How does an antibody grip a surface crowded with acidic side chains, which are costly to strip of water, and offering only a little hydrophobic area? That is the problem posed by this site on a bacterial cupin type-2 domain-containing protein, where glutamates lie among a methionine, a leucine, a proline and exposed loop backbone.

Target sequence: MNVIRLKDAPTYHPPGHVDMRCLRVQGKEAGPSDGLVMNLCHLLPGGSTGMDASPVEKMYLVLEGRVTISNGETEVELDRWDSVRIAAHEPRLVENRTNVPATVLLAMPDPARPAPS

Starting antibody Fv: VH: QVQLVQSGAEVKKPGASVKVSCKASGYTSRVLGINWVRQAPGQGLEWMGWIVPGYDWTDYAQKVQGRVTMTADTSTSTAYMDLRSLRSDDTAVYYCARFKTRYNDYSEDVWGQGTTVTVSS VL: DIVMTQTPLSLSVTPGQPASISCKSSQSLLDSDGNTSLYWYLQKPGQPPQLLIYEVSNRASGVPDRFSGSGSGTDFTLKISRVEAEDVGIYYCMQMMPGPRTFGQGTKVEIK

All structures and binding outcomes here are computed, and none is measured. Numbering is sequential along each chain, and antibody residues are marked heavy or light. Each variant is made from, and compared with, the best design so far, called the working design.

## Variant 1

Claim: mutating heavy tyrosine 55 and heavy tyrosine 103 to leucine improves predicted binding. Agree or disagree?

Result: Disagree; it is predicted to bind far worse. Heavy Tyr55 lies against target Met51 and Leu93 and hydrogen-bonds to Glu95, while heavy Tyr103 covers target Glu73 and Thr74. The variant cannot be placed reliably, and neither leucine can be blamed alone.

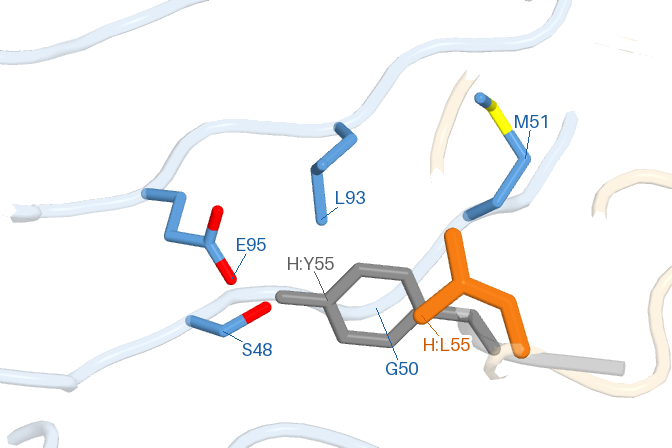
Heavy tyrosine 55 to leucine, with the old side chain gray, the new one orange, and target residues including Met51, Leu93 and Glu95 blue. Dashes in these pictures mark polar contacts in a single prediction; the description keeps to bonds found in a majority of the models.

## Variant 2

How would you characterise the effect of heavy valine 31 to threonine, heavy leucine 32 to phenylalanine and light methionine 96 to aspartate?

Result: Unfavourable; predicted binding suffers greatly. Heavy Val31 rests on target Glu75, heavy Leu32 grazes target Gly72, and light Met96 has no lasting contact. Added negative charge may suit this acidic site poorly, but there is no dependable model to single out a cause.

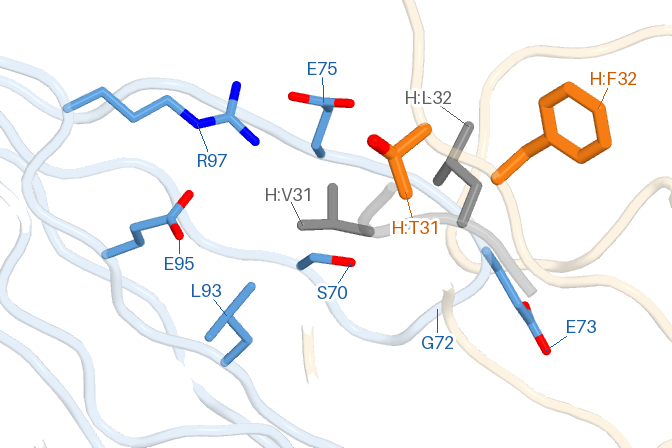
Heavy valine 31 to threonine and leucine 32 to phenylalanine, overlaid on the earlier pose near target Gly72 and Glu75.

## Variant 3

Weaker or stronger: the binder with heavy tryptophan 57 to methionine?

Result: Much weaker, by prediction. The tryptophan spans target Met51, Asp52 and Ala53, and with methionine no convincing complex emerges. A flexible chain probably cannot replace a broad, flat ring against this loop.

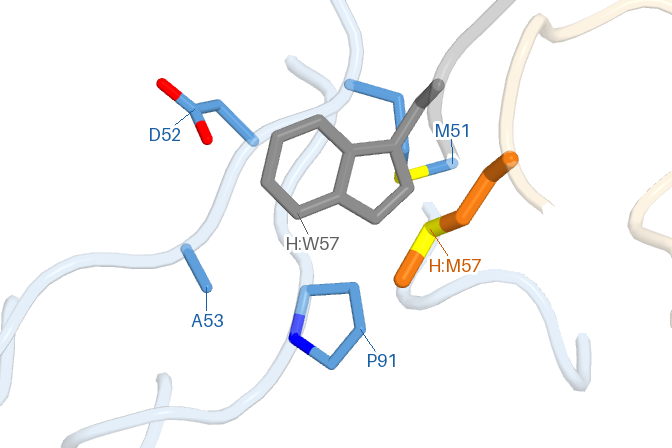
Heavy tryptophan 57 to methionine beside target Met51, Asp52, Ala53 and Pro91.

## Variant 4

Does mutating heavy tyrosine 55 and heavy tryptophan 57 to asparagine make the antibody bind more tightly?

Result: No, far less tightly in the prediction. Both rings around target Met51 give way to short polar groups, and the binding position becomes uncertain. Losing the ring at heavy 57 may be enough to explain this, given variant 3.

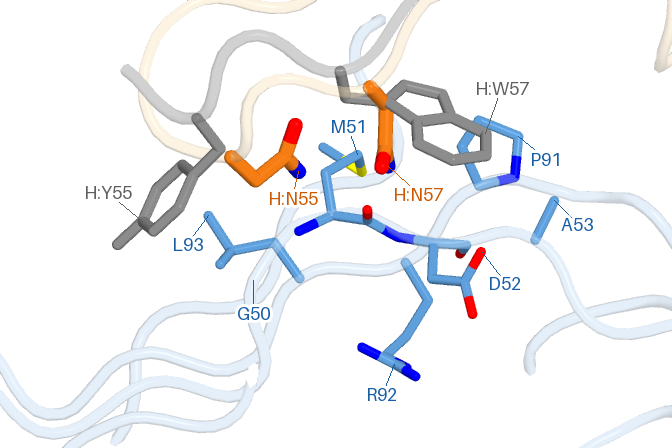
Heavy tyrosine 55 and tryptophan 57 to asparagine, overlaid on the earlier pose near target Met51, Asp52 and Leu93.

## Variant 5

What is the binding consequence of heavy leucine 32 to isoleucine, light serine 32 to asparagine and light arginine 101 to threonine?

Result: Greatly reduced predicted binding. Light Arg101 forms a salt bridge with target Glu73, light Ser32 hydrogen-bonds to target Arg85, and heavy Leu32 only brushes the target. Removing the salt bridge is a plausible cause, although it is not tested alone and the new contacts are unresolved.

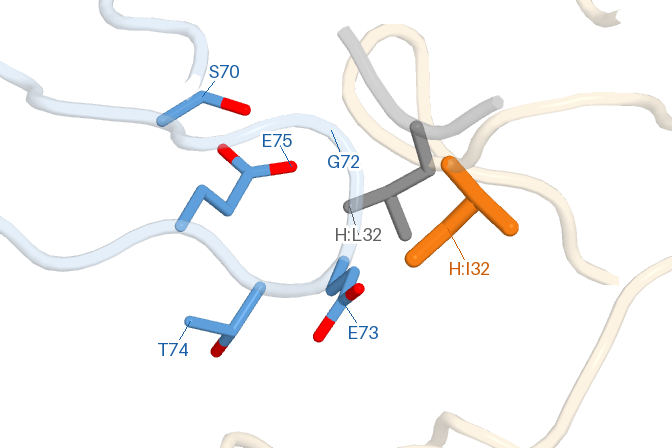
Heavy leucine 32 to isoleucine, overlaid on the earlier pose near target Gly72, Glu73 and Glu75.

## Variant 6

Claim: heavy valine 31 to alanine gives a better predicted binder. Agree or disagree?

Result: Disagree; the two are computed to be about equal. Valine's packing against target Glu75 is replaced by a backbone hydrogen bond to target Ser70, apparently an even trade. The working design keeps valine.

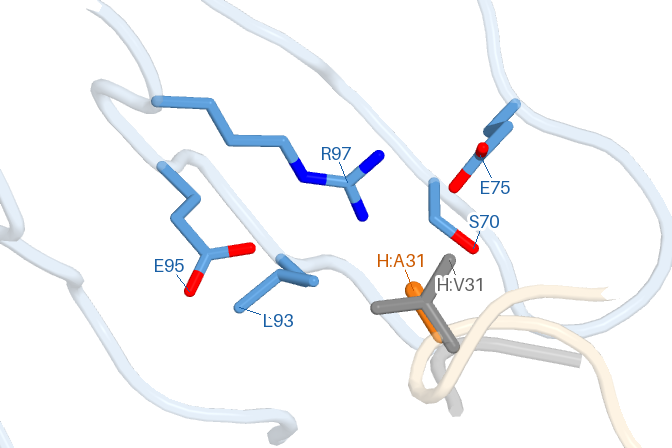
Heavy valine 31 to alanine near target Ser70 and Glu75.

## Variant 7

How would you characterise the effect of heavy tyrosine 55 to glutamate, heavy tryptophan 57 to tyrosine and heavy tyrosine 103 to leucine?

Result: Favourable; predicted binding improves, and all three mutations are carried forward. Heavy Glu55 still lies against target Met51 and Leu93 and now hydrogen-bonds to the Met51 backbone, which may offset repulsion from target Glu95. Heavy Tyr57 keeps a ring on target Met51 and Asp52 and reaches Pro91.

Heavy Leu103 retains only the packing on target Thr74, but heavy Thr101 gains a hydrogen bond to that residue and heavy Leu32 meets target Glu75. No single mutation can take the credit.

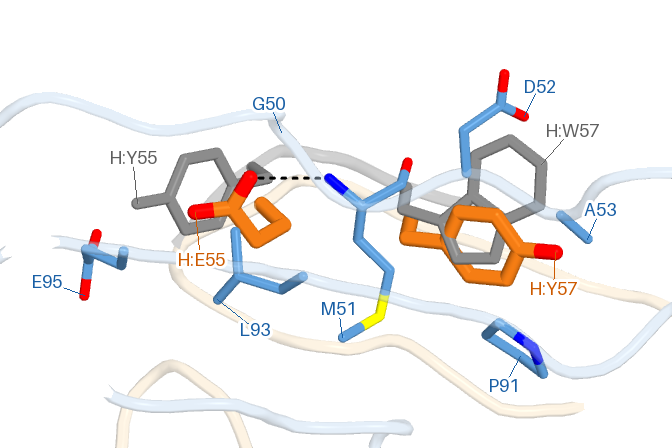
Heavy tyrosine 55 to glutamate and tryptophan 57 to tyrosine near target Met51, Pro91, Leu93 and Glu95.

## Variant 8

Does the antibody bind more tightly with heavy valine 31 to tryptophan, heavy leucine 32 to glutamine and heavy glutamate 55 to methionine?

Result: No, it is predicted to bind far less tightly. Heavy Val31 now nestles among target Ser70, Glu75 and Leu93, and heavy Leu32 runs along target Glu73 to Glu75. The variant has no trustworthy geometry, but tryptophan may be too bulky, and methionine cannot reproduce glutamate's hydrogen bond.

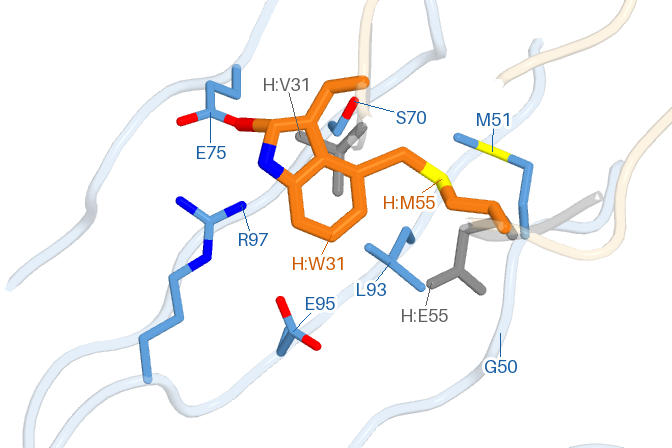
Heavy valine 31 to tryptophan and glutamate 55 to methionine near target Met51, Ser70, Glu75 and Leu93.

## Variant 9

Weaker or stronger: the binder with heavy arginine 30 to tyrosine and heavy valine 31 to arginine?

Result: Neither, by prediction, so the working design stays. Heavy Tyr30 makes no persistent contact, but heavy Arg31 takes over the salt bridge to target Glu95, suggesting that either position can supply the charge. Hydrogen bonds to target Glu75 and Thr74 disappear, while heavy Val52 gains contact with target Gly72.

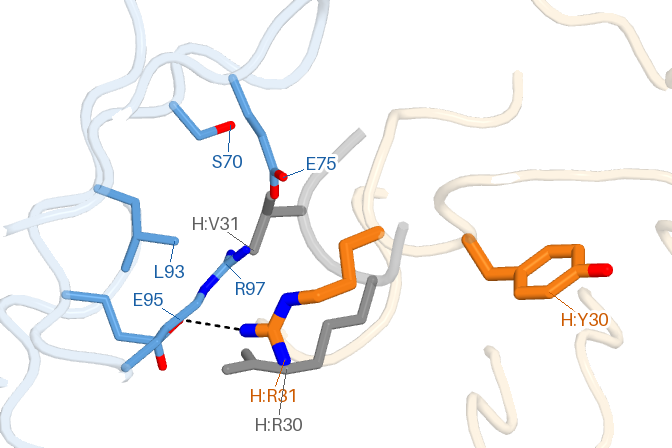
Heavy arginine 30 to tyrosine and valine 31 to arginine near target Glu75, Glu95 and Arg97.

## Variant 10

What is the binding consequence of heavy glycine 33 to serine and heavy valine 52 to isoleucine?

Result: Sharply reduced binding is predicted. Heavy Gly33 and target Gly72 share a hydrogen bond between their backbones, and heavy Val52 touches target Met51. The variant finds no clear placement, perhaps because so close an approach leaves little room for extra atoms.

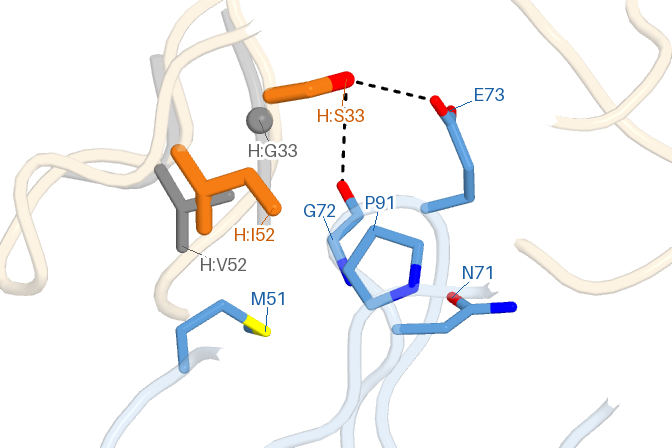
Heavy glycine 33 to serine and valine 52 to isoleucine near target Met51 and Gly72.

## Variant 11

Claim: heavy serine 29 to tyrosine, heavy glutamate 55 to lysine and heavy leucine 103 to isoleucine improve predicted binding. Agree or disagree?

Result: Disagree; computed binding is far worse. The original residues respectively hydrogen-bond to target Glu75, hydrogen-bond to the target Met51 backbone and rest on target Thr74. Their replacements cannot be located with confidence. Lysine might attract target Glu95, but any such benefit seems outweighed in this combination.

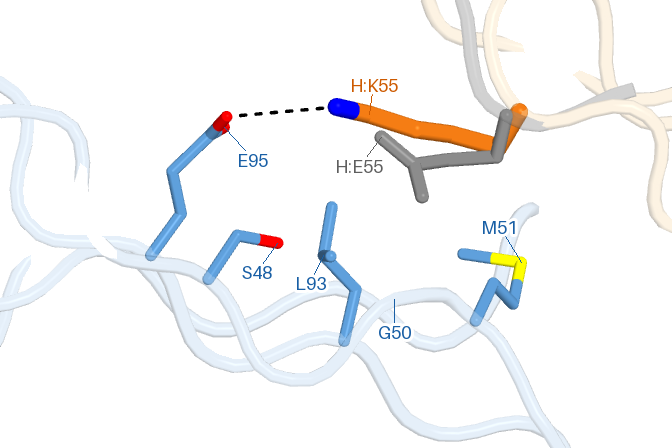
Heavy glutamate 55 to lysine near target Met51, Leu93 and Glu95.

## Variant 12

How would you characterise the effect of heavy threonine 101 to tyrosine?

Result: Favourable; modelled binding improves, and the tyrosine is kept. Threonine touches target Glu73 and hydrogen-bonds to Thr74, whereas tyrosine covers both and hydrogen-bonds to target Asn71. Heavy Asn104 also engages target Thr74 and the Glu73 backbone. Fuller coverage of this loop probably outweighs some packing lost by heavy Leu32, Trp50 and Leu103.

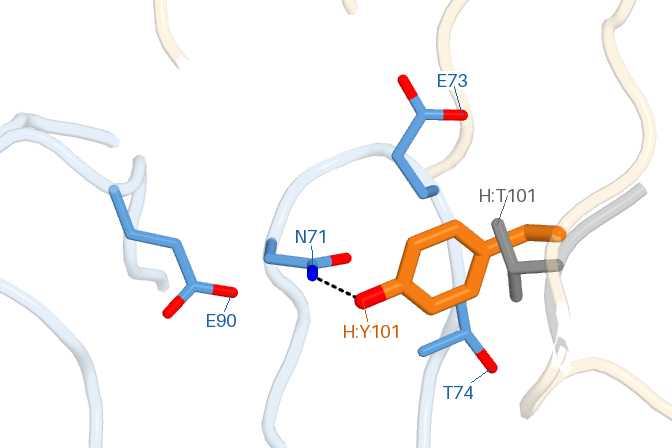
Heavy threonine 101 to tyrosine beside target Asn71, Glu73 and Thr74.

## Variant 13

Weaker or stronger: the binder with heavy proline 53 to leucine and light leucine 38 to phenylalanine?

Result: Stronger in the prediction, and both mutations join the working design. Neither position steadily touches the target before or after, so direct contacts do not explain the gain. The loops may settle differently: heavy Arg30 and Val31 gain backbone hydrogen bonds to target Glu75, heavy Ser29 trades its hydrogen bond there for packing, and heavy Val31 leaves target Ser70.

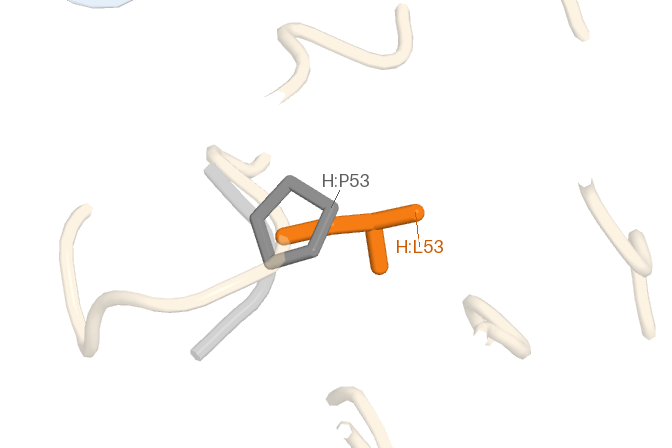
Heavy proline 53 to leucine, with no target residue near enough to be drawn.

## Variant 14

Does the antibody bind more tightly with heavy tryptophan 50 to leucine, heavy leucine 103 to tyrosine and light serine 32 to glutamate?

Result: No, far less tightly by prediction. In the working design, heavy Trp50 covers target Gly72, Glu73 and Pro91, whereas leucine scarcely reaches Glu73. Heavy Leu103 lies on target Thr74 and makes a backbone hydrogen bond to it, while tyrosine shifts to target Val76. Light Glu32 turns a hydrogen bond with target Arg85 into a salt bridge, apparently too little compensation.

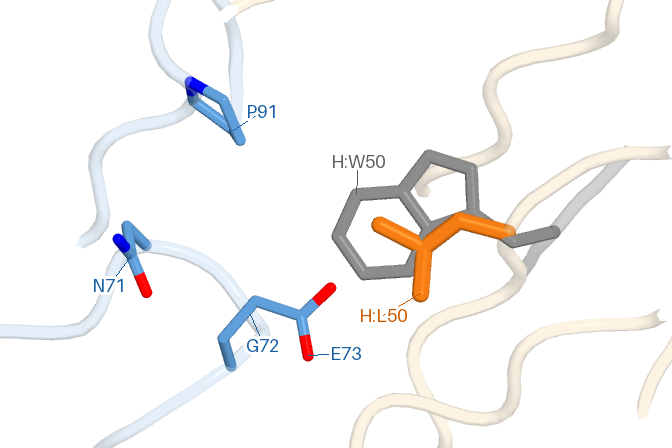
Heavy tryptophan 50 to leucine near target Gly72, Glu73 and Pro91.

## Variant 15

What is the binding consequence of heavy tyrosine 101 to histidine, light serine 32 to arginine and light proline 98 to phenylalanine?

Result: Reduced predicted binding. Heavy His101 keeps contact with target Glu73 but loses Asn71 and Thr74. Light Arg32 replaces a hydrogen bond to target Arg85 with a nearby like charge, and packing by light 98 moves from target His89 to Glu90. Lost contacts and repulsion may both contribute.

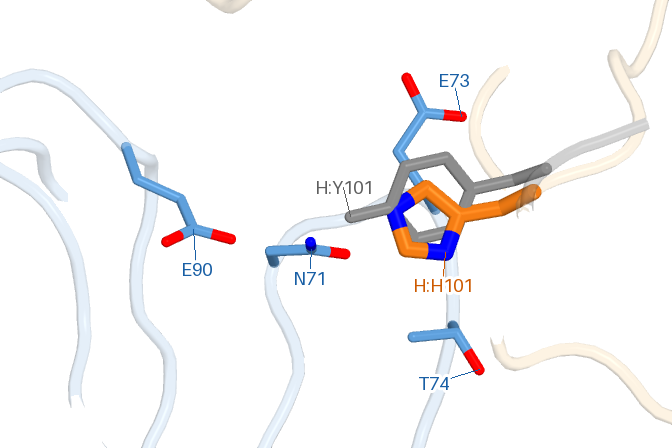
Heavy tyrosine 101 to histidine near target Asn71, Glu73 and Thr74.

## What does this target want from a binder?

The best design is variant 13, predicted to bind far better than the start and modelled with a confident interface. It carries heavy Leu53, Glu55, Tyr57, Tyr101 and Leu103, plus light Phe38.

Final sequence: VH: QVQLVQSGAEVKKPGASVKVSCKASGYTSRVLGINWVRQAPGQGLEWMGWIVLGEDYTDYAQKVQGRVTMTADTSTSTAYMDLRSLRSDDTAVYYCARFKYRLNDYSEDVWGQGTTVTVSS VL: DIVMTQTPLSLSVTPGQPASISCKSSQSLLDSDGNTSFYWYLQKPGQPPQLLIYEVSNRASGVPDRFSGSGSGTDFTLKISRVEAEDVGIYYCMQMMPGPRTFGQGTKVEIK

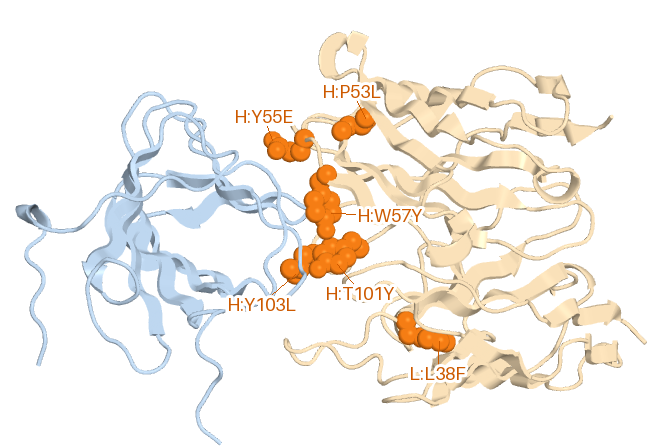
The final complex, with the target pale blue, the antibody pale orange and side chains that differ from the start as orange spheres.

The predictions favour aromatic rings laid over the target's loops: tryptophan at heavy 50 on target Gly72, Glu73 and Pro91, tyrosine or tryptophan at heavy 57 on target Met51, and tyrosine at heavy 101 reaching target Asn71. They also favour hydrogen bonds to exposed target backbone, supplied by heavy Gly33, Glu55 and Asn104.

Charge appears most useful where it has a specific partner. An arginine at heavy 30 or 31 pairs with target Glu95, light Arg101 with target Glu73, and light Asp33, assisted by light Ser32, with target Arg85. Away from direct contact, heavy Leu53 and light Phe38 are favoured as a pair.

The predictions argue most directly against removing the ring at heavy 57. Less certainly, since these mutations come in groups, they discourage shrinking heavy Trp50, enlarging heavy Gly33 and Val52, removing light Arg101, or placing a positive charge beside target Arg85.